The target is a phage tail assembly protein from Bilophila.

Target sequence: MEPIRVKLDYPYDYQGELHEEMVISRRPRVSDQLAAGRAGKDAATQEIALLANLCGVAPEALHEMDMADYGKLQKVLQTFLS

Starting binder sequence: SSEEAEAILKFLLQQLQFVVRNPEPGSEEKIEKLMRMIRETAESSGKEELARKMFEEVRKVMEELARQ

Co-folded model of the target and the binder:
Amino acid sequence: MEPIRVKLDYPYDYQGELHEEMVISRRPRVSDQLAAGRAGKDAATQEIALLANLCGVAPEALHEMDMADYGKLQKVLQTFLS
Amino acid sequence: SSEEAEAILKFLLQQLQFVVRNPEPGSEEKIEKLMRMIRETAESSGKEELARKMFEEVRKVMEELARQ
Repeated sequence: MEPIRVKLDYPYDYQGELHEEMVISRRPRVSDQLAAGRAGKDAATQEIALLANLCGVAPEALHEMDMADYGKLQKVLQTFLS
Repeated sequence: SSEEAEAILKFLLQQLQFVVRNPEPGSEEKIEKLMRMIRETAESSGKEELARKMFEEVRKVMEELARQ
């Protein structure tokens, strides 16, 4: 698939790196959801783990993201339903 | 397998809850599609009870949003 680039409205620093966009370069597989399920018992932790894996970042890197930008990532997950 | 079916159902539930909480034009069609996908996955894997619990959870969210 063509990579999906999500420009952040609120860029942020994490461990000395400025994040201005998130790139999702592949569709999630069942194995990705299984791995996300092992990250924690609550749905929010699992979703963050899934998105972080698809973006190629640590889950902790998403903790600093603005909620509006996180919503953009959630919308990308919707596009994988088809 | 049972784990794989459950993983698929959890992903579909996450999407359904997001659409319900963030309605846009066309959301009704997406909700219907997601509910159908959950039912079909559950029926093919023997997880109908899990699907019923998932739909009850979504119904409660919809009722809460309707009271706002």

All structures and binding changes described here are computed predictions, and none has been measured in the laboratory.

## Candidate 1

The starting binder, which serves as the first reference, receives two replacements, Glu24 to Asp and Leu34 to Phe. Glu24, in a loop, forms a salt bridge with target Lys75, while Leu34, in the binder's second helix, rests against target Leu81. The modelled interface deteriorates sharply, and neither replacement is kept. No reliable bound arrangement emerges, so the shorter reach of Asp and the bulk of Phe remain only possible causes.

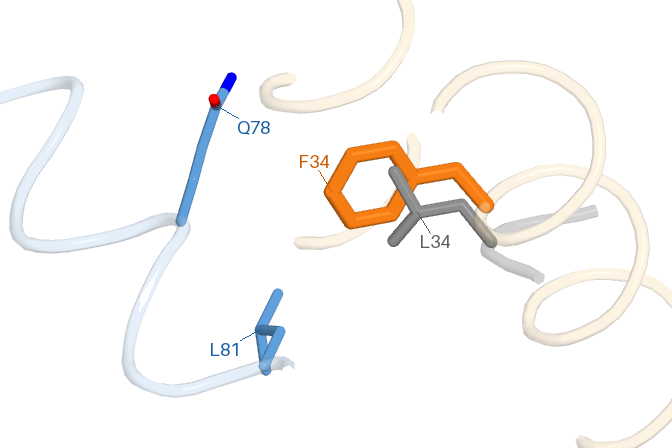
Binder Leu34 to Phe near target Gln78 and Leu81, with the old side chain in gray, the new one in orange and target residues in blue. The close-ups each come from a single predicted structure, whose polar contacts are dashed; only those that persist from model to model count as bonds in the text.

## Candidate 2

The replacement is Gln15 to Val, in the binder's first helix. The glutamine hydrogen-bonds to target Gln78 and touches target Leu81. Predicted affinity is higher, and this candidate becomes the reference. Val15 packs against target Leu77, Gln78 and Leu81, suggesting that a compact nonpolar group suits this leucine-rich patch. Target Gln78 also finds a new hydrogen-bond partner in binder Lys30 and contacts binder Val19 instead of Phe18.

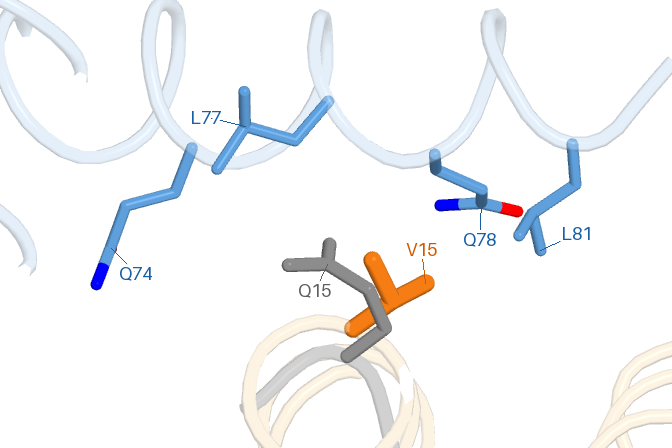
Binder Gln15 to Val, with target Gln74, Leu77, Gln78 and Leu81.

## Candidate 3

Phe11 to Leu alters a first-helix residue that lies against target Pro28, Gln33, Leu50 and Leu77. The result is a poorer predicted binder, so Phe11 stays. Leucine reaches target Leu81 but loses Pro28, and binder Lys30 gives up its hydrogen bond and sits near the like charge of target Lys75. A broad, flat ring probably fills this site better than a smaller aliphatic group.

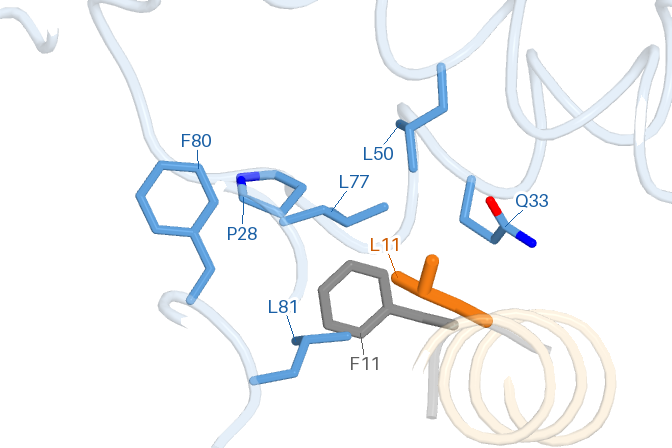
Binder Phe11 to Leu, with target Pro28, Gln33, Leu50, Leu77, Phe80 and Leu81.

## Candidate 4

Further along the first helix, the replacement is Phe18 to Leu. The ring contacts target Gln74 and Lys75. Predicted affinity is much lower, and the reference stands. Leu18 touches target Gln74, Leu77 and Gln78, while binder Phe11 and Val15 lose Leu77 and the Lys30 hydrogen bond disappears. The cost may lie in this rearrangement of neighbours more than in the loss of the ring.

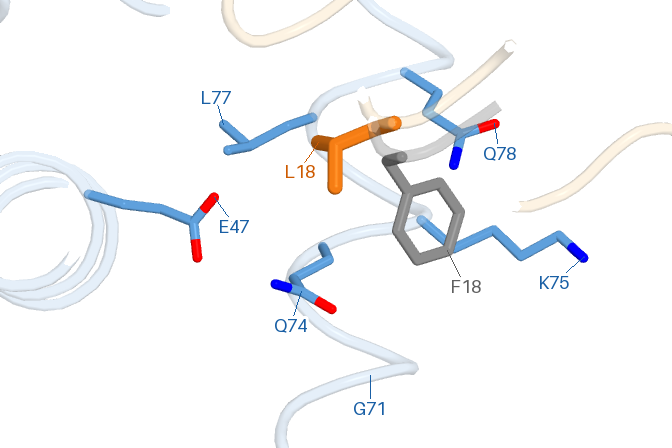
Binder Phe18 to Leu, with target residues including Gln74, Lys75, Leu77 and Gln78.

## Candidate 5

Glu43 to Arg reverses a charge in the binder's second helix, at a position with no persistent target contact. The modelled interface improves, and Arg43 is carried forward. The arginine makes no steady contact either, and the only gain is between binder Phe18 and target Gln78. An indirect effect is possible, but the contacts do not explain the result.

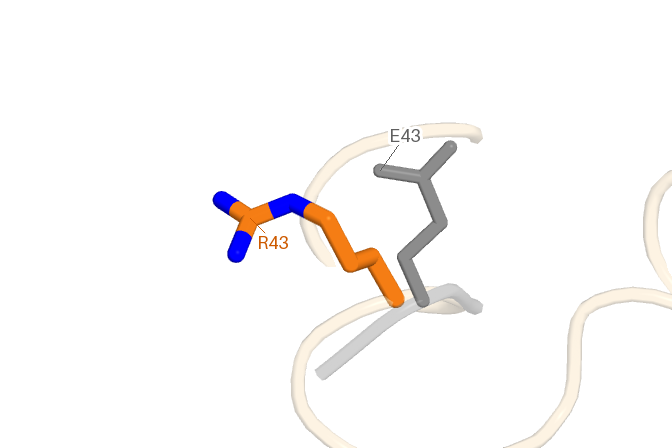
Binder Glu43 to Arg, with no target residue near enough to be drawn.

## Candidate 6

The replacement is Lys10 to Tyr, in the first helix, where the lysine only grazes target Gln33 and Gln46. This candidate is a far poorer predicted binder and is set aside. The model cannot place it on the target with confidence. A rigid ring may be hard to accommodate beside these glutamines, though no dependable structure supports that idea.

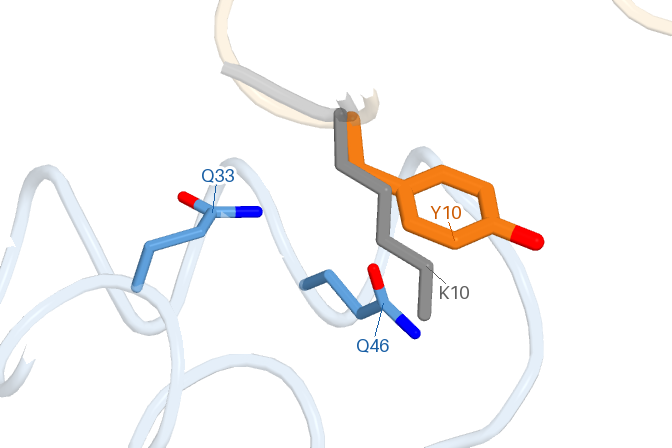
Binder Lys10 to Tyr, with target Gln33 and Gln46.

## Candidate 7

Two first-helix replacements come together, Gln14 to Met and Phe18 to Ile. Gln14 touches target Glu47, and Phe18 now spans target Gly71, Gln74, Lys75 and Gln78. Predicted affinity is higher, and both enter the reference. Met14 keeps Glu47 and extends to target Leu50, while Ile18 retains Gln74 and Gln78. Methionine's flexible, nonpolar chain plausibly suits Leu50, but neither replacement can be credited alone. Binder Phe11 and Val15 again lose target Leu77, so that contact appears dispensable.

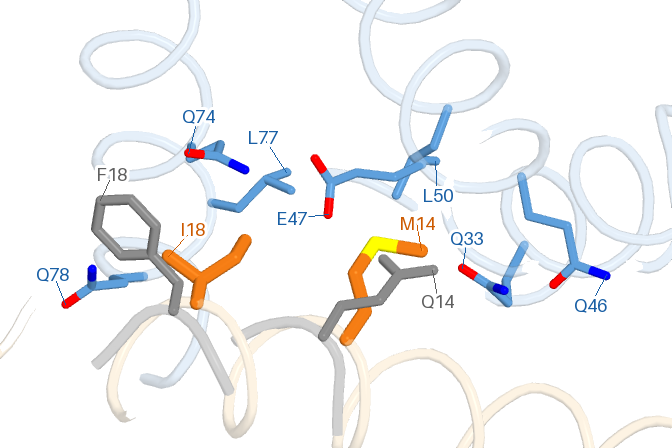
Binder Gln14 to Met and Phe18 to Ile, with target residues including Glu47, Leu50, Gln74 and Gln78.

## Candidate 8

Ile18 to His changes the binder residue packed against target Gln74 and Gln78. The modelled interface deteriorates greatly, and Ile18 is retained. Histidine keeps both contacts and even adds a hydrogen bond to Gln74, so the contacts alone do not account for the loss. Since leucine also fares badly here, side-chain shape may matter as well as polarity.

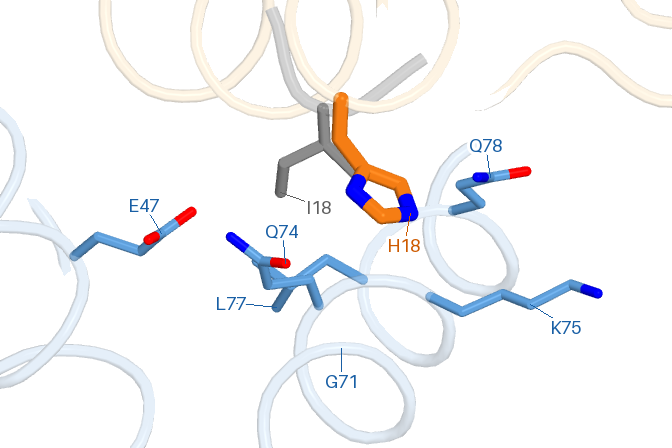
Binder Ile18 to His, with target residues including Glu47, Gln74, Lys75 and Gln78.

## Candidate 9

The replacements are Met14 to Arg and Val15 to Arg. Met14 lies against target Glu47 and Leu50, and Val15 against target Gln78 and Leu81. Predicted affinity is far lower, and the pair is discarded. No trustworthy complex is obtained. Although arginine could in principle pair with Glu47, placing two long, charged side chains against target leucines is likely to be costly.

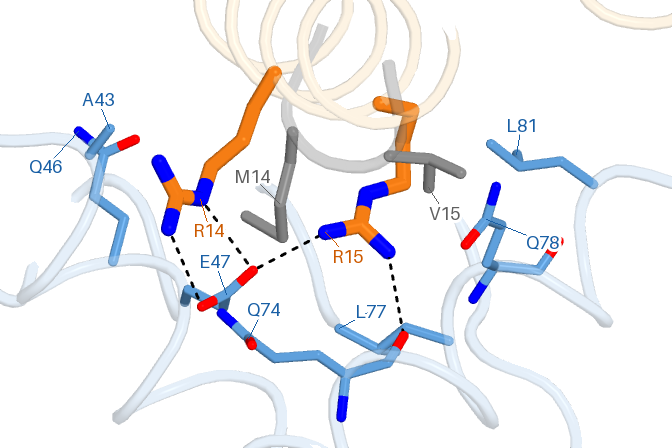
Binder Met14 to Arg and Val15 to Arg, with target residues including Glu47, Leu77, Gln78 and Leu81.

## Candidate 10

Glu3 to Lys is combined with Phe11 to Leu. Near the binder's N-terminus, Glu3 brushes target Leu34, while Phe11 contacts target Pro28, Gln33 and Leu50. The combination is a much poorer predicted binder, leaving the reference unchanged. Lys3 remains marginal, whereas Leu11 loses Pro28 and Leu50 and picks up target Leu81. Binder Ile18 and Lys30 both lose their contacts with target Gln78. This fits the earlier result for Leu11, although Lys3 may contribute.

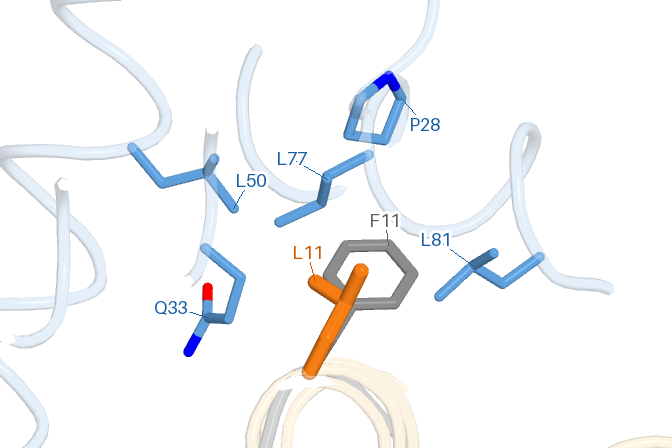
Binder Phe11 to Leu, with target Pro28, Gln33, Leu50, Leu77 and Leu81.

## Candidate 11

Phe11 to Tyr adds a hydroxyl to the binder ring seated against target Pro28, Gln33 and Leu50. Predicted affinity is essentially unchanged, and the reference keeps Phe11. Tyrosine preserves the same contacts, while binder Lys30 gains target Leu81 and Val15 loses target Gln78. The ring seems to be what matters, with the hydroxyl tolerated but bringing no evident benefit.

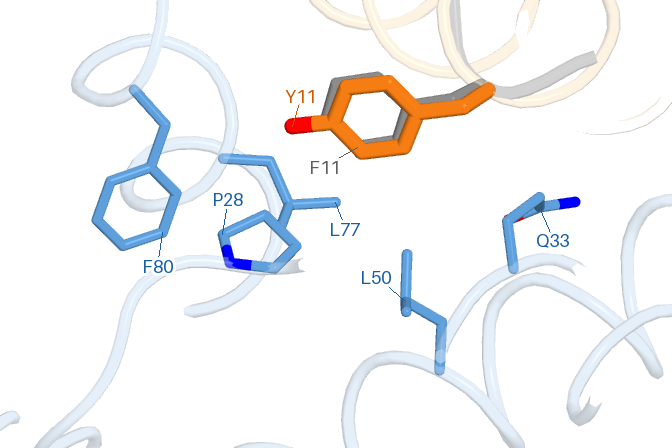
Binder Phe11 to Tyr, with target Pro28, Gln33, Leu50, Leu77 and Phe80.

## Candidate 12

This candidate carries Ala7 to Met and Lys30 to Arg. Ala7, in the first helix, sits against target Gln33 and Leu34, and Lys30 hydrogen-bonds to target Gln78. The modelled interface deteriorates markedly, and neither replacement is adopted. Met7 additionally reaches target Val30, which binder Ile8 loses, and Arg30 keeps only a faint contact with Gln78. Crowding at position 7, the lost hydrogen bond or both could be responsible.

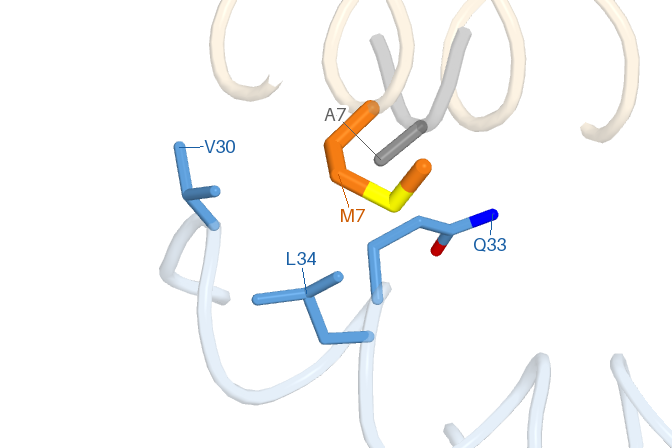
Binder Ala7 to Met, with target Val30, Gln33 and Leu34.

## Candidate 13

The binder replacements are Lys10 to Asn and Leu34 to Ile. Lys10 lightly touches target Gln33 and Gln46, and Leu34 contacts target Leu81. This is a better predicted binder, and it becomes the reference. Asn10 packs against Gln33 and Ile34 maintains the Leu81 contact, although binder Ile8 loses target Val30 and Ile18 loses target Gln78. A short, neutral amide may fit well beside Gln33, and isoleucine preserves the nonpolar pairing with Leu81, but their contributions cannot be separated.

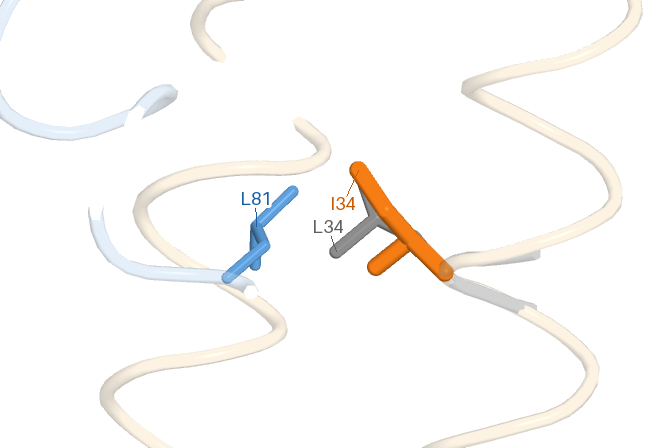
Binder Leu34 to Ile, with target Leu81.

## Candidate 14

Met14 to Ser accompanies Val19 to His. In the reference, Met14 covers target Gln46, Glu47 and Leu50, and Val19 touches target Gln78. Predicted affinity drops steeply, so Met14 and Val19 remain. Ser14 hydrogen-bonds to Glu47 and His19 to Gln78, but the methionine's packing is gone, and binder Val15 and Lys30 lose their contacts with Gln78. The new polar bonds apparently fail to compensate.

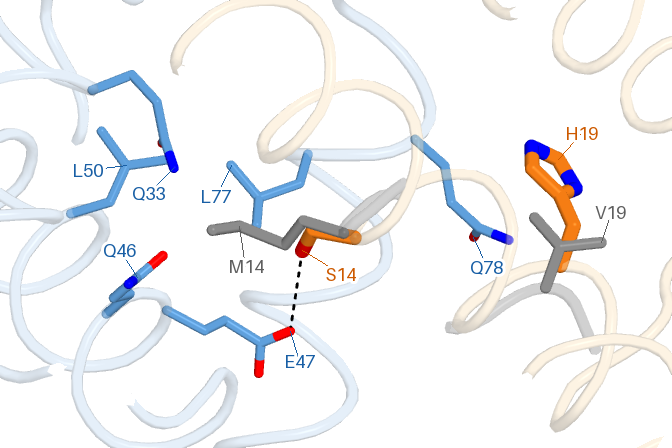
Binder Met14 to Ser and Val19 to His, with target residues including Gln46, Glu47, Leu50 and Gln78.

## Candidate 15

The replacements are Phe11 to Thr and Met14 to Asn. Both original side chains contact target Leu50, with Phe11 also against target Pro28 and Gln33, and Met14 against target Gln46 and Glu47. The modelled interface deteriorates severely, and the candidate is dropped. Its position on the target is left uncertain. Two small polar residues probably cannot supply the nonpolar cover that Leu50 has in the reference.

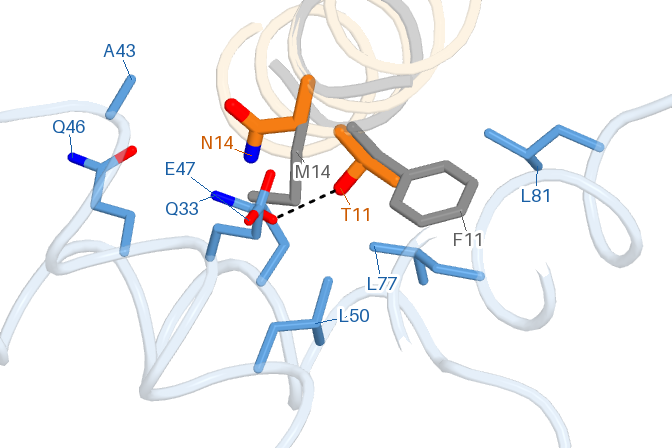
Binder Phe11 to Thr and Met14 to Asn, with target residues including Gln33, Gln46, Glu47 and Leu50.

## Candidate 16

Glu24 to Val and Lys30 to Gln remove two binder charges. Glu24 forms the salt bridge with target Lys75, and Lys30 the hydrogen bond with target Gln78. Predicted affinity is lower, and the reference is retained. Gln30 still hydrogen-bonds to Gln78, whereas Val24 has no lasting target contact. The missing salt bridge is a plausible cause, though neither replacement is tested alone.

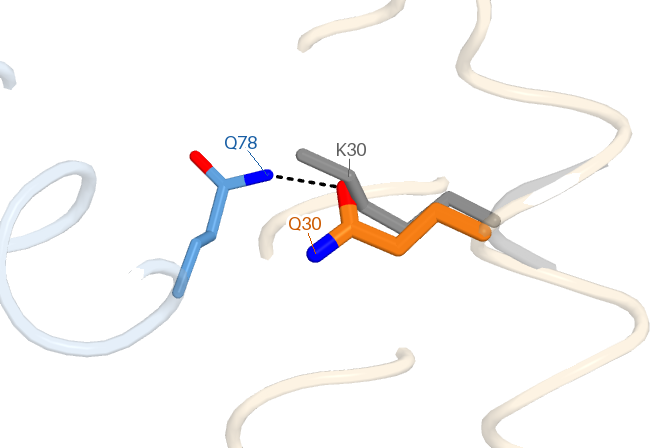
Binder Lys30 to Gln, with target Gln78.

## Final design and target preferences

The best design overall is candidate 13, which carries Lys10 to Asn, Gln14 to Met, Gln15 to Val, Phe18 to Ile, Leu34 to Ile and Glu43 to Arg. It is a far better predicted binder than the starting design, and its interface is modelled with confidence.

Final binder sequence: SSEEAEAILNFLLMVLQIVVRNPEPGSEEKIEKIMRMIRETARSSGKEELARKMFEEVRKVMEELARQ

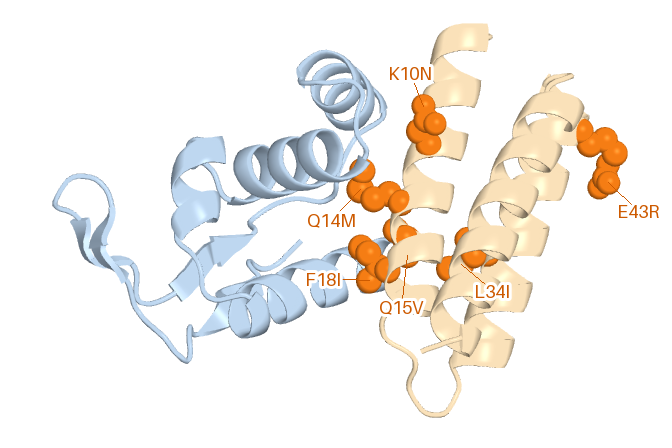
The final complex, with the target in pale blue, the binder in pale orange and side chains that differ from the start as orange spheres.

The predictions favor a largely nonpolar face on the binder's first helix. Position 11 prefers an aromatic ring, Phe or Tyr, against target Pro28, Gln33 and Leu50, and position 15 suits a compact valine against target Gln78 and Leu81. Among residues introduced in pairs, the best design has Met14 over target Gln46, Glu47 and Leu50, Ile18 against target Glu47 and Gln74, a short polar Asn10 beside target Gln33, and an aliphatic Ile34 on target Leu81.

Around this face, the models support keeping a small Ala7, a nonpolar Val19, Glu24 for the salt bridge with target Lys75, and Lys30 for the hydrogen bond with target Gln78, although these positions vary only alongside other replacements. Arg43 is also favored, for reasons that remain unclear.

The predictions disfavor Tyr at position 10, Leu at 11, and Leu or His at 18. They also disfavor the combinations that put charged or small polar residues at positions 11, 14 and 15, even where a new hydrogen bond forms.